# Design review: a nanobody against an Oscillospiraceae S23 ribosomal protein

Target, S23 ribosomal protein from Oscillospiraceae (possibly a single domain): MPIMYETIRDFRSLIVYQRAKELANDICKLSDKFPPSERYESTSQIRRAATSVAANIAEGNSQIYPSKELTFISTAIGSLGEVRYWLEFAYDQDFVPQSEYERLDALCLEITKMLYGYMRRVKQVIDGVGQHKGTIKYP

Starting nanobody (VHH): QVQLVESGGGLVQPGRSLRLSCAASGYTISDEPLAWYRQAPGKQRELVASIIWSGSTKYADSVKGRFTISRDNGKNTVYLQMNSLKPEDTAVYYCNVGDILYWGQGTQVTVSS

Predicted complex (target, then binder):
Amino acid sequence: MPIMYETIRDFRSLIVYQRAKELANDICKLSDKFPPSERYESTSQIRRAATSVAANIAEGNSQIYPSKELTFISTAIGSLGEVRYWLEFAYDQDFVPQSEYERLDALCLEITKMLYGYMRRVKQVIDGVGQHKGTIKYP
Amino acid sequence: QVQLVESGGGLVQPGRSLRLSCAASGYTISDEPLAWYRQAPGKQRELVASIIWSGSTKYADSVKGRFTISRDNGKNTVYLQMNSLKPEDTAVYYCNVGDILYWGQGTQVTVSS
Repeated sequence: MPIMYETIRDFRSLIVYQRAKELANDICKLSDKFPPSERYESTSQIRRAATSVAANIAEGNSQIYPSKELTFISTAIGSLGEVRYWLEFAYDQDFVPQSEYERLDALCLEITKMLYGYMRRVKQVIDGVGQHKGTIKYP
Repeated sequence: QVQLVESGGGLVQPGRSLRLSCAASGYTISDEPLAWYRQAPGKQRELVASIIWSGSTKYADSVKGRFTISRDNGKNTVYLQMNSLKPEDTAVYYCNVGDILYWGQGTQVTVSS
């Protein structure tokens, strides 16, 4: 049986989850100002990517298997890369002011750093089972 | 080995202030998200305040305008200034470094007449 968590966790209490929600909300507000012609293009793409960050964090933290949790963390990191691309695209097209582009790009980077830290913690849980016998229960 | 030592808790009357401190040793906090959590008897632990690398902060709605999180990277310490304390703020307060990475042992804050 693979290693599994035996406690109920609350993804809402994660700092990284709260910052990902902030990003998604801010992206929705920013993209409301994109030209109407972008509604089904950059507007929809950046919103999908931004909301995916928080959704994957929530789904990952809800996993009972640490190995599956890593997959969702990785997907969230990828979604942040996509948000950063669409922010740069929007800035290059003059859809967004420089100050908002810089602020939101920095927030993406900070969330990415937190997700790498999260990933390292989960990897410690996986690796520690092989080195710390009896510290993690198995089904 | 990493140690997080909380201090500054205690018993106070409503309307008073307290300042919690959390000094970290064995780990540098400058590149980490930092937070204070609290847990009242019979309740789940809740996020009270957080601060990330940029200096951006977030607060639980119940403490906005009253509590302030700050960090001093030179002292490797995170603070929670708690003003206008209410009985509802009674809880054990926990320092957190790195989101789920390191936790302090907690310090009791009791607000009562």

The site was mostly helical, combining the target's hydrophobic Ile15 and Met114 with its charged Arg19, Glu110 and Arg121. Nanobody residues are numbered sequentially, not by an antibody scheme. Every structure and outcome here was predicted by a model, and no binding was measured.

Initially, the nanobody's Pro33, Ala35 and Ser50 lay against target Ile15. In CDR2, Ser54 hydrogen-bonded to target Glu110 and Ser56 to target Arg19. Framework Tyr37 bonded to the target backbone at Ser13, and CDR3 Asp99 to the backbone at Ile15 and Val16.

Each candidate was compared with the parent sequence, the best design up to that point. All substitutions were in the nanobody.

## 1. Ile100Val

Ile100Val, in CDR3, was computed to be favorable and was carried forward. Valine kept isoleucine's contacts with target Tyr118 and Arg121 and added Pro139, although neighboring Leu101 lost target Arg121 and Ile52 lost target Met114. The shorter hydrophobic side chain may have fitted this surface more easily.

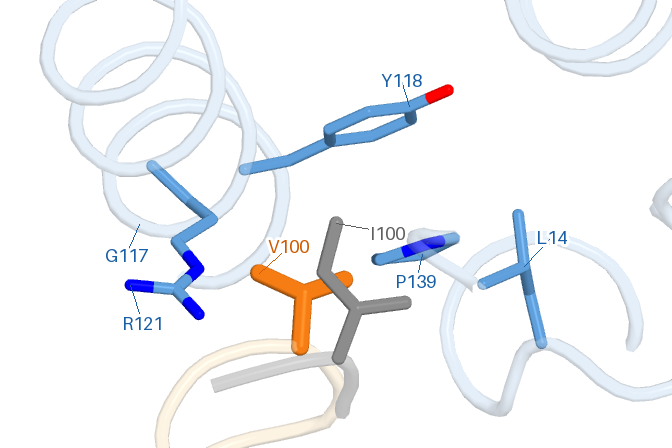
Ile100Val near target Tyr118, Arg121 and Pro139, with the old side chain gray, the new one orange and target residues blue. Each close-up shows one of several predicted models, with close polar atoms joined by dashes; a bond that most other predictions lack is treated as absent in the text.

## 2. Pro33Tyr

Pro33Tyr scored far below the parent sequence. The CDR1 proline had rested against target Ile15 and Met114, but with tyrosine the nanobody could not be placed reliably. The larger ring may not have suited its surroundings in this sequence.

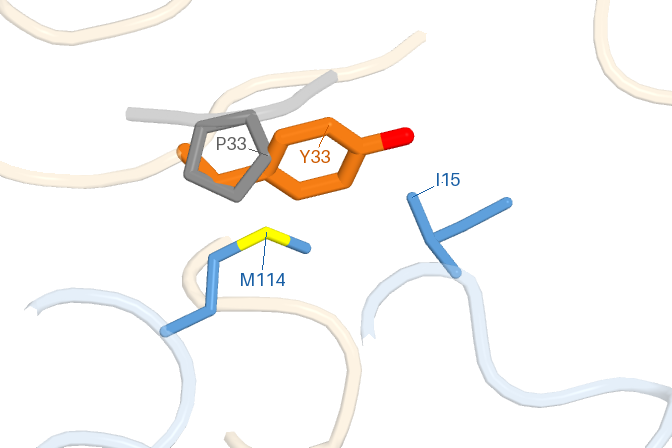
Pro33Tyr beside target Ile15 and Met114.

## 3. Thr57Asp/Asp99Tyr

Thr57Asp/Asp99Tyr was expected to hurt badly, and left the binding mode uncertain. CDR2 Thr57 had only grazed target Arg19, whereas Asp99 had hydrogen-bonded to the target backbone at Ile15 and Val16. A carboxylate suits exposed backbone amides, so its removal was a plausible cause, though neither substitution was tested alone.

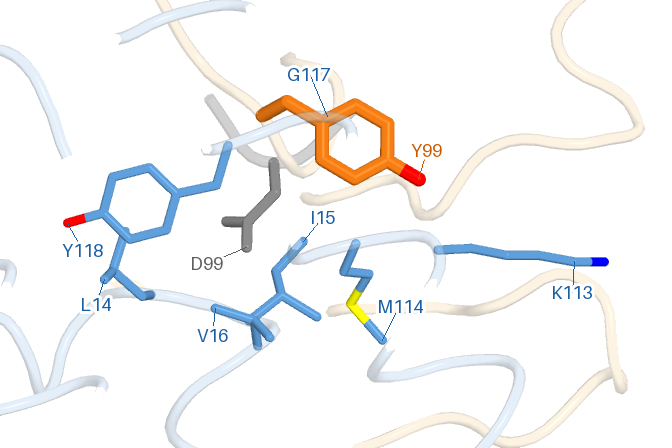
Asp99Tyr overlaid on the parent's pose, near target Leu14, Ile15 and Val16.

## 4. Tyr27Phe/Thr57Pro

Tyr27Phe/Thr57Pro was computed to be strongly unfavorable, with no dependable pose. CDR1 Tyr27 and CDR2 Thr57 had merely brushed target Arg120 and Arg19, respectively, so lost contacts explained little. Proline's constrained backbone or the missing tyrosine hydroxyl might have disturbed a loop.

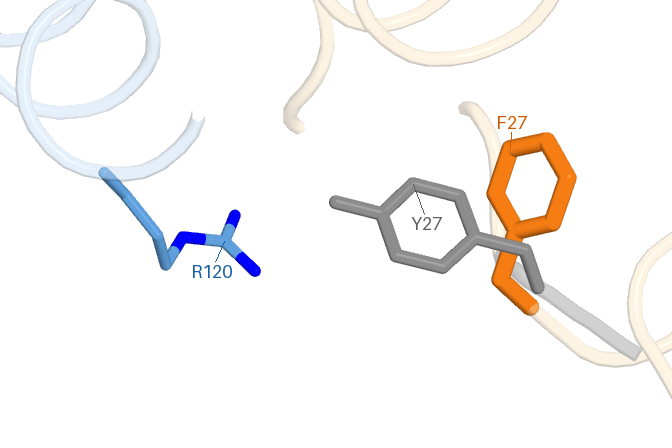
Tyr27Phe overlaid on the parent's pose, near target Arg120.

## 5. Ser54Thr

The Ser54Thr candidate scored well below the parent sequence. Serine had made side-chain and backbone hydrogen bonds with target Glu110. Threonine held no consistent target contact, and Ser56 lost its backbone hydrogen bond to target Arg19. Since the hydroxyl remained, the added methyl group probably upset the local geometry of CDR2.

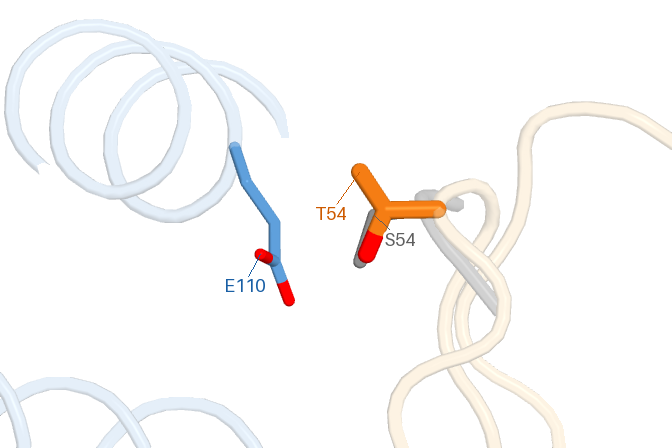
Ser54Thr beside target Glu110.

## 6. Pro33Tyr/Ile52Leu

Pro33Tyr/Ile52Leu was expected to help and became the parent sequence. Tyr33 took over proline's contacts with target Ile15 and Met114, while CDR2 Leu52 kept target Arg19 but released Glu110. In a shifted pose, Trp53 reached target Met114, and Glu32 and Lys58 formed salt bridges with target Arg120 and Glu22, respectively. Ala35 and Leu47 each gave up a contact, and Ser54 lost its backbone bond to target Glu110.

Tyrosine alone had scored poorly, so its value depended on position 52. Leucine branches farther from the backbone than isoleucine, which may have let the ring settle.

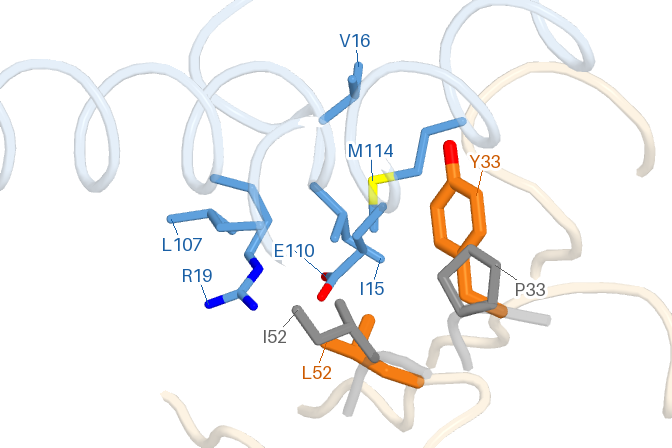
Pro33Tyr and Ile52Leu among target Ile15, Arg19, Glu110 and Met114.

## 7. Tyr33Ser/Val100Lys

Tyr33Ser/Val100Lys was computed to be highly unfavorable, and the model settled on no clear complex. Serine removed the ring covering target Ile15 and Met114, while lysine put a positive charge where valine had met target Tyr118 and Arg121. Either lost packing or repulsion could have contributed.

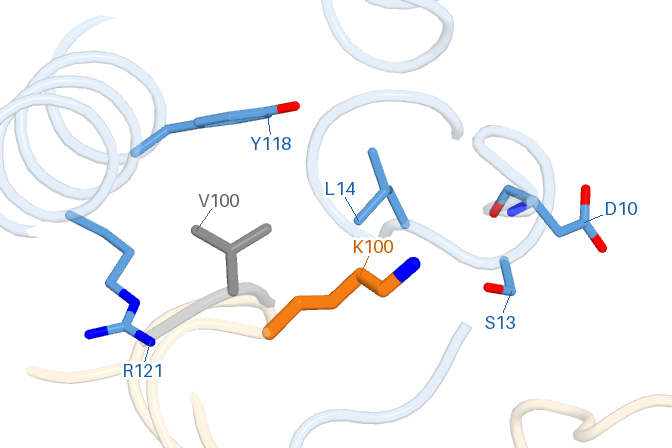
Val100Lys overlaid on the parent's pose, near target Leu14, Tyr118 and Arg121.

## 8. Leu52Arg/Leu101Met

Leu52Arg/Leu101Met fell far below the parent sequence and could not be positioned with confidence. Leu52 had lain against target Arg19, and CDR3 Leu101 against target Arg121. Bringing like charges together at position 52 seemed more disruptive than the conservative methionine swap, but the effects were not separated.

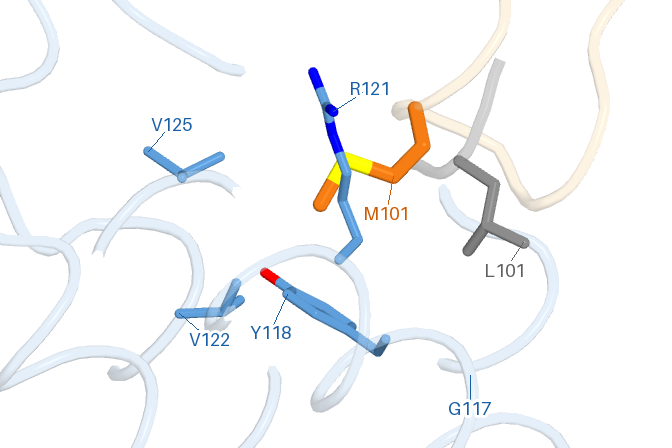
Leu101Met overlaid on the parent's pose, near target Tyr118, Arg121 and Val122.

## 9. Lys58Leu

Lys58Leu, in CDR2, was expected to hurt considerably. Lysine's salt bridge with target Glu22 gave way to glancing contacts with Arg19 and Glu22. The pose moved, breaking Glu32's bridge to target Arg120, while Ala35, Arg45 and Leu52 gained packing contacts. A bulky hydrophobic group may have been ill suited to this charged patch.

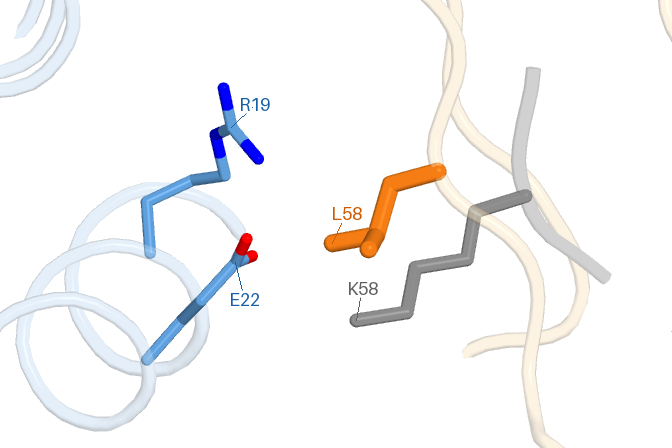
Lys58Leu beside target Arg19 and Glu22.

## 10. Tyr102Ser

With Tyr102Ser, the candidate scored far below the parent sequence and its placement became unreliable. This CDR3 tyrosine had made no lasting target contact, so the interface did not explain the result. Its ring may have supported the loop's shape.

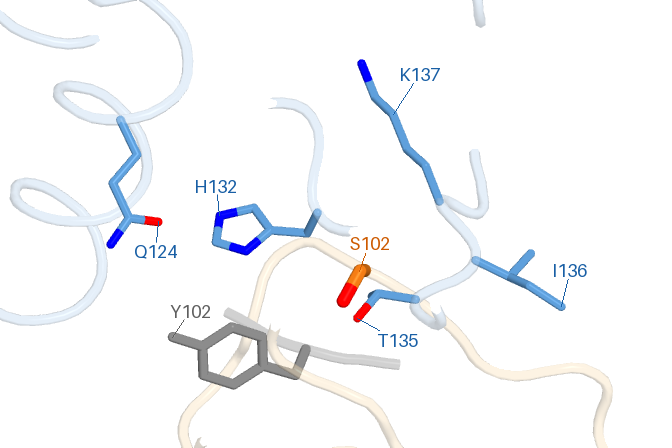
Tyr102Ser overlaid on the parent's pose, near target Gln124, His132 and Ile136.

## 11. Leu52Trp/Val100Asp

Leu52Trp/Val100Asp was computed to be very unfavorable, yielding no trustworthy complex. Tryptophan added bulk where leucine had met target Arg19, and aspartate put a charge where valine had met target Tyr118 and Arg121. Crowding or the cost of burying a carboxylate could have been responsible.

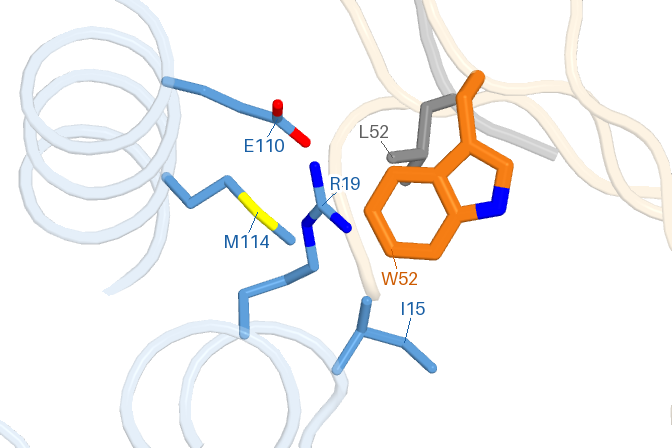
Leu52Trp among target Ile15, Arg19, Glu110 and Met114.

## 12. Tyr33Trp

Tyr33Trp was expected to hurt substantially. Tyrosine had fitted against target Ile15 and Met114, whereas tryptophan left the pose unresolved. Aromatic character was not enough, and the broader double ring may have exceeded the available space.

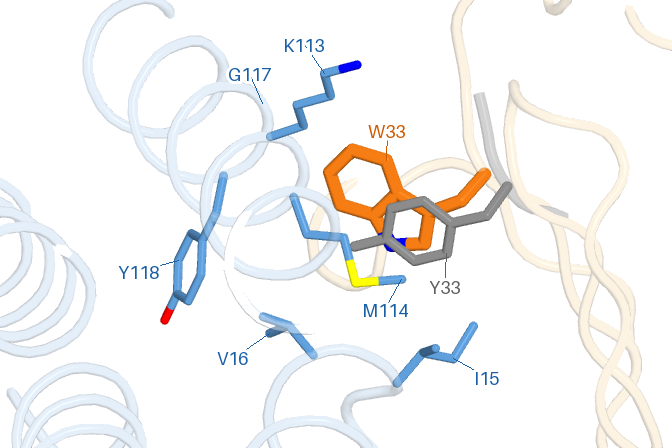
Tyr33Trp near target Ile15, Val16 and Met114.

## 13. Tyr33Pro/Val100Gly

Tyr33Pro/Val100Gly scored below the parent sequence. Proline still touched target Ile15 and Met114, but glycine, lacking a side chain, gave up target Tyr118 and Arg121. The pose shifted and the Glu32 and Lys58 salt bridges disappeared. New packing by Ala35 and Leu52 apparently did not compensate.

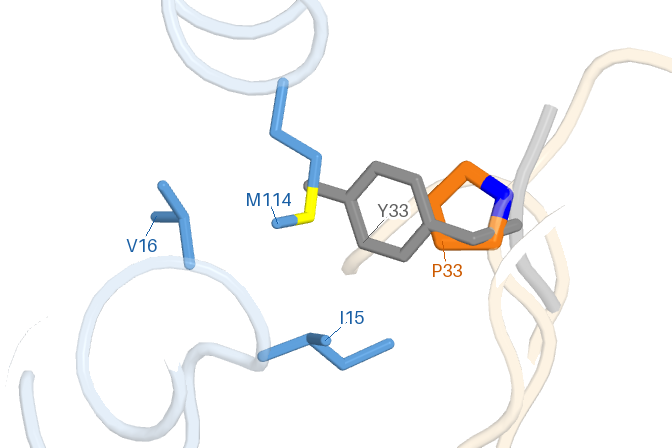
Tyr33Pro near target Ile15, Val16 and Met114.

## 14. Tyr33Pro/Val100Ile

Tyr33Pro/Val100Ile was computed to be markedly unfavorable. Proline again met target Ile15 and Met114, but isoleucine left target Tyr118 and Arg121 and only skimmed Leu14 and Ile136. The shifted pose lost the same salt bridges and Leu47's contact with target Ile15, despite gains at Ala35, Leu52 and Ser54. This candidate differed from the previous one only at position 100, suggesting that excess bulk there cost more than an absent side chain.

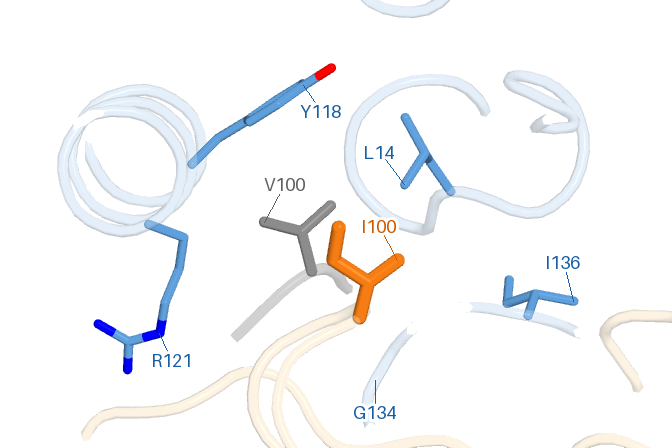
Val100Ile near target Leu14, Tyr118, Arg121 and Ile136.

## 15. Tyr33Ser/Leu52Ser

Tyr33Ser/Leu52Ser scored far below the parent sequence, without a credible docking arrangement. Tyr33 had covered target Ile15 and Met114, and Leu52 had leaned on target Arg19. Small polar side chains at both positions probably left too little nonpolar surface.

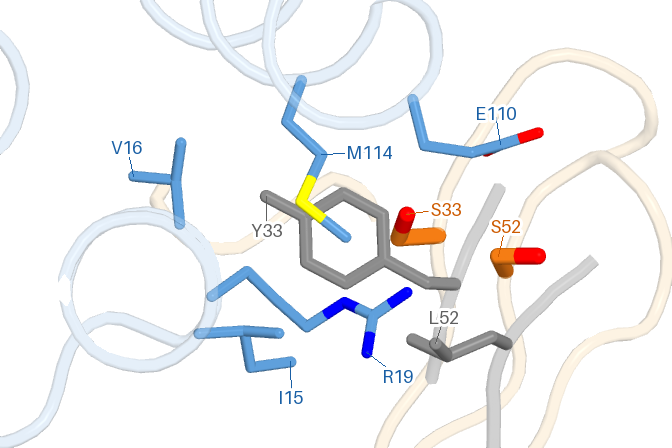
Tyr33Ser and Leu52Ser among target Ile15, Arg19, Glu110 and Met114.

## 16. Glu32Tyr

Glu32Tyr, in CDR1, was expected to hurt severely, and the nanobody's position became uncertain. Glutamate had formed a salt bridge with target Arg120, which neutral tyrosine could not reproduce. The result did not distinguish the lost charge from the added bulk.

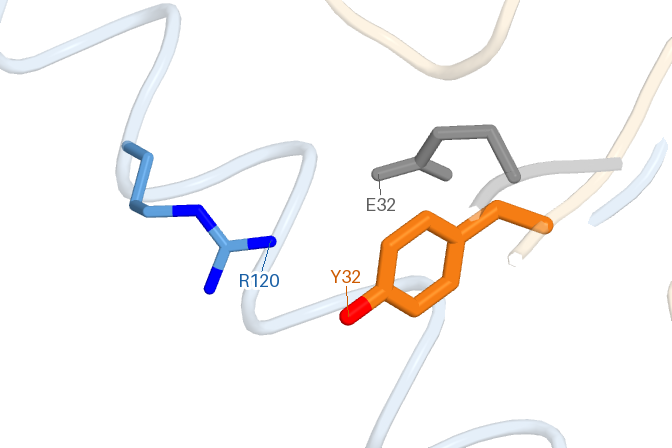
Glu32Tyr overlaid on the parent's pose, near target Arg120.

## 17. Ala35Gly/Lys58Ala

Ala35Gly/Lys58Ala scored above the parent sequence and replaced it. CDR1 Gly35, like alanine before it, only grazed target Ile15, while Ala58 traded the salt bridge with target Glu22 for a faint contact with Arg19. As the pose shifted, Tyr37 gained target Ile15, Ser50 hydrogen-bonded to target Arg19, and Leu52 reached target Glu110.

Glu32's bridge to target Arg120 was also lost, so neither salt bridge was indispensable. The smaller residues may have let their neighbors approach more closely, although neither substitution could be credited alone.

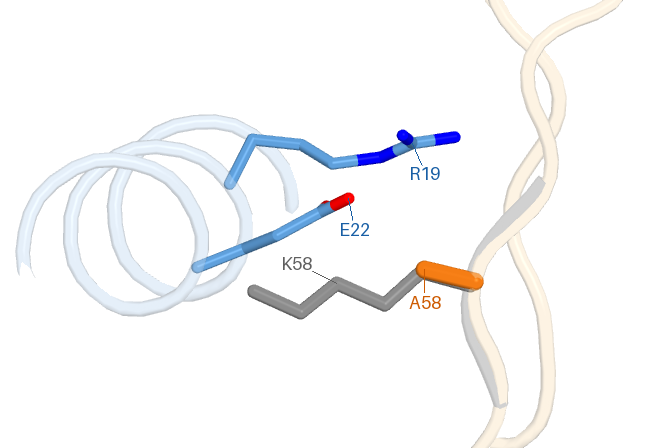
Lys58Ala near target Arg19 and Glu22, with the previous nanobody overlaid on the new pose.

## 18. Leu52Ile/Ser54Asp

Leu52Ile/Ser54Asp was computed to be strongly unfavorable, with no well-defined pose. Leu52 had contacted target Arg19, Glu110 and Met114, and Ser54 had hydrogen-bonded to Glu110. Aspartate could have repelled that glutamate, and isoleucine restored the pairing with Tyr33 that had fared poorly in candidate 2. Either might account for the drop.

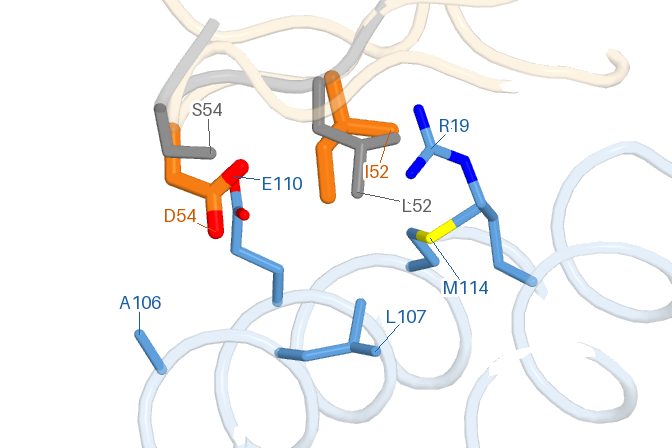
Leu52Ile and Ser54Asp overlaid on the parent's pose, near target Arg19, Glu110 and Met114.

## The resulting design

Candidate 17 was the best overall, carrying Pro33Tyr/Ala35Gly/Ile52Leu/Lys58Ala/Ile100Val. It scored far above the starting nanobody, and its interface was predicted with confidence.

Final sequence: QVQLVESGGGLVQPGRSLRLSCAASGYTISDEYLGWYRQAPGKQRELVASILWSGSTAYADSVKGRFTISRDNGKNTVYLQMNSLKPEDTAVYYCNVGDVLYWGQGTQVTVSS

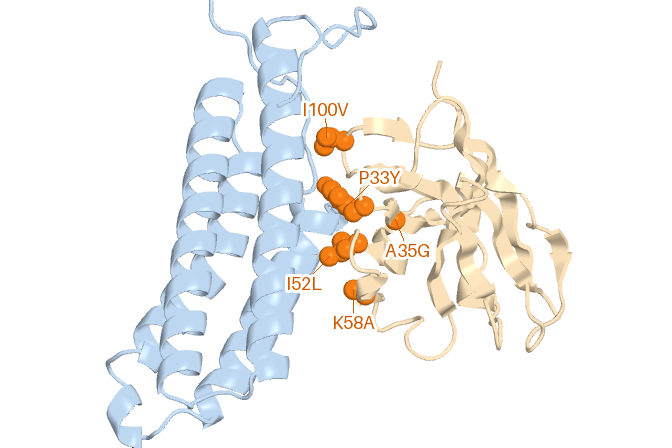
The final complex, with the target pale blue, the nanobody pale orange and side chains that differ from the start as orange spheres.

## What the predictions favor

The predictions favor close nonpolar packing around target Ile15 and Met114. The nanobody's Tyr33 covered both, with Tyr37, Leu47 and Ser50 also against Ile15, and Leu52 and Trp53 against Met114. Tyr33 and Leu52 are best kept together, since tyrosine scored well only with that partner.

Around this patch, the modelled interface relies on short polar side chains: Ser54 for target Glu110, Ser50 and Ser56 for target Arg19, and Asp99 for the target backbone at Ile15 and Val16. The nanobody's Tyr37 adds a hydrogen bond to the target backbone at Ser13. Compact valine is preferred at position 100, against target Arg121, and the small Gly35/Ala58 pair is favored even at the expense of salt bridges.

Substitutions to avoid, each expected to hurt on its own, are tyrosine at 32, tryptophan at 33, threonine at 54, leucine at 58 and serine at 102. Charged residues at 52 or 100, and replacement of Asp99, also look risky, though they were tested only alongside other substitutions.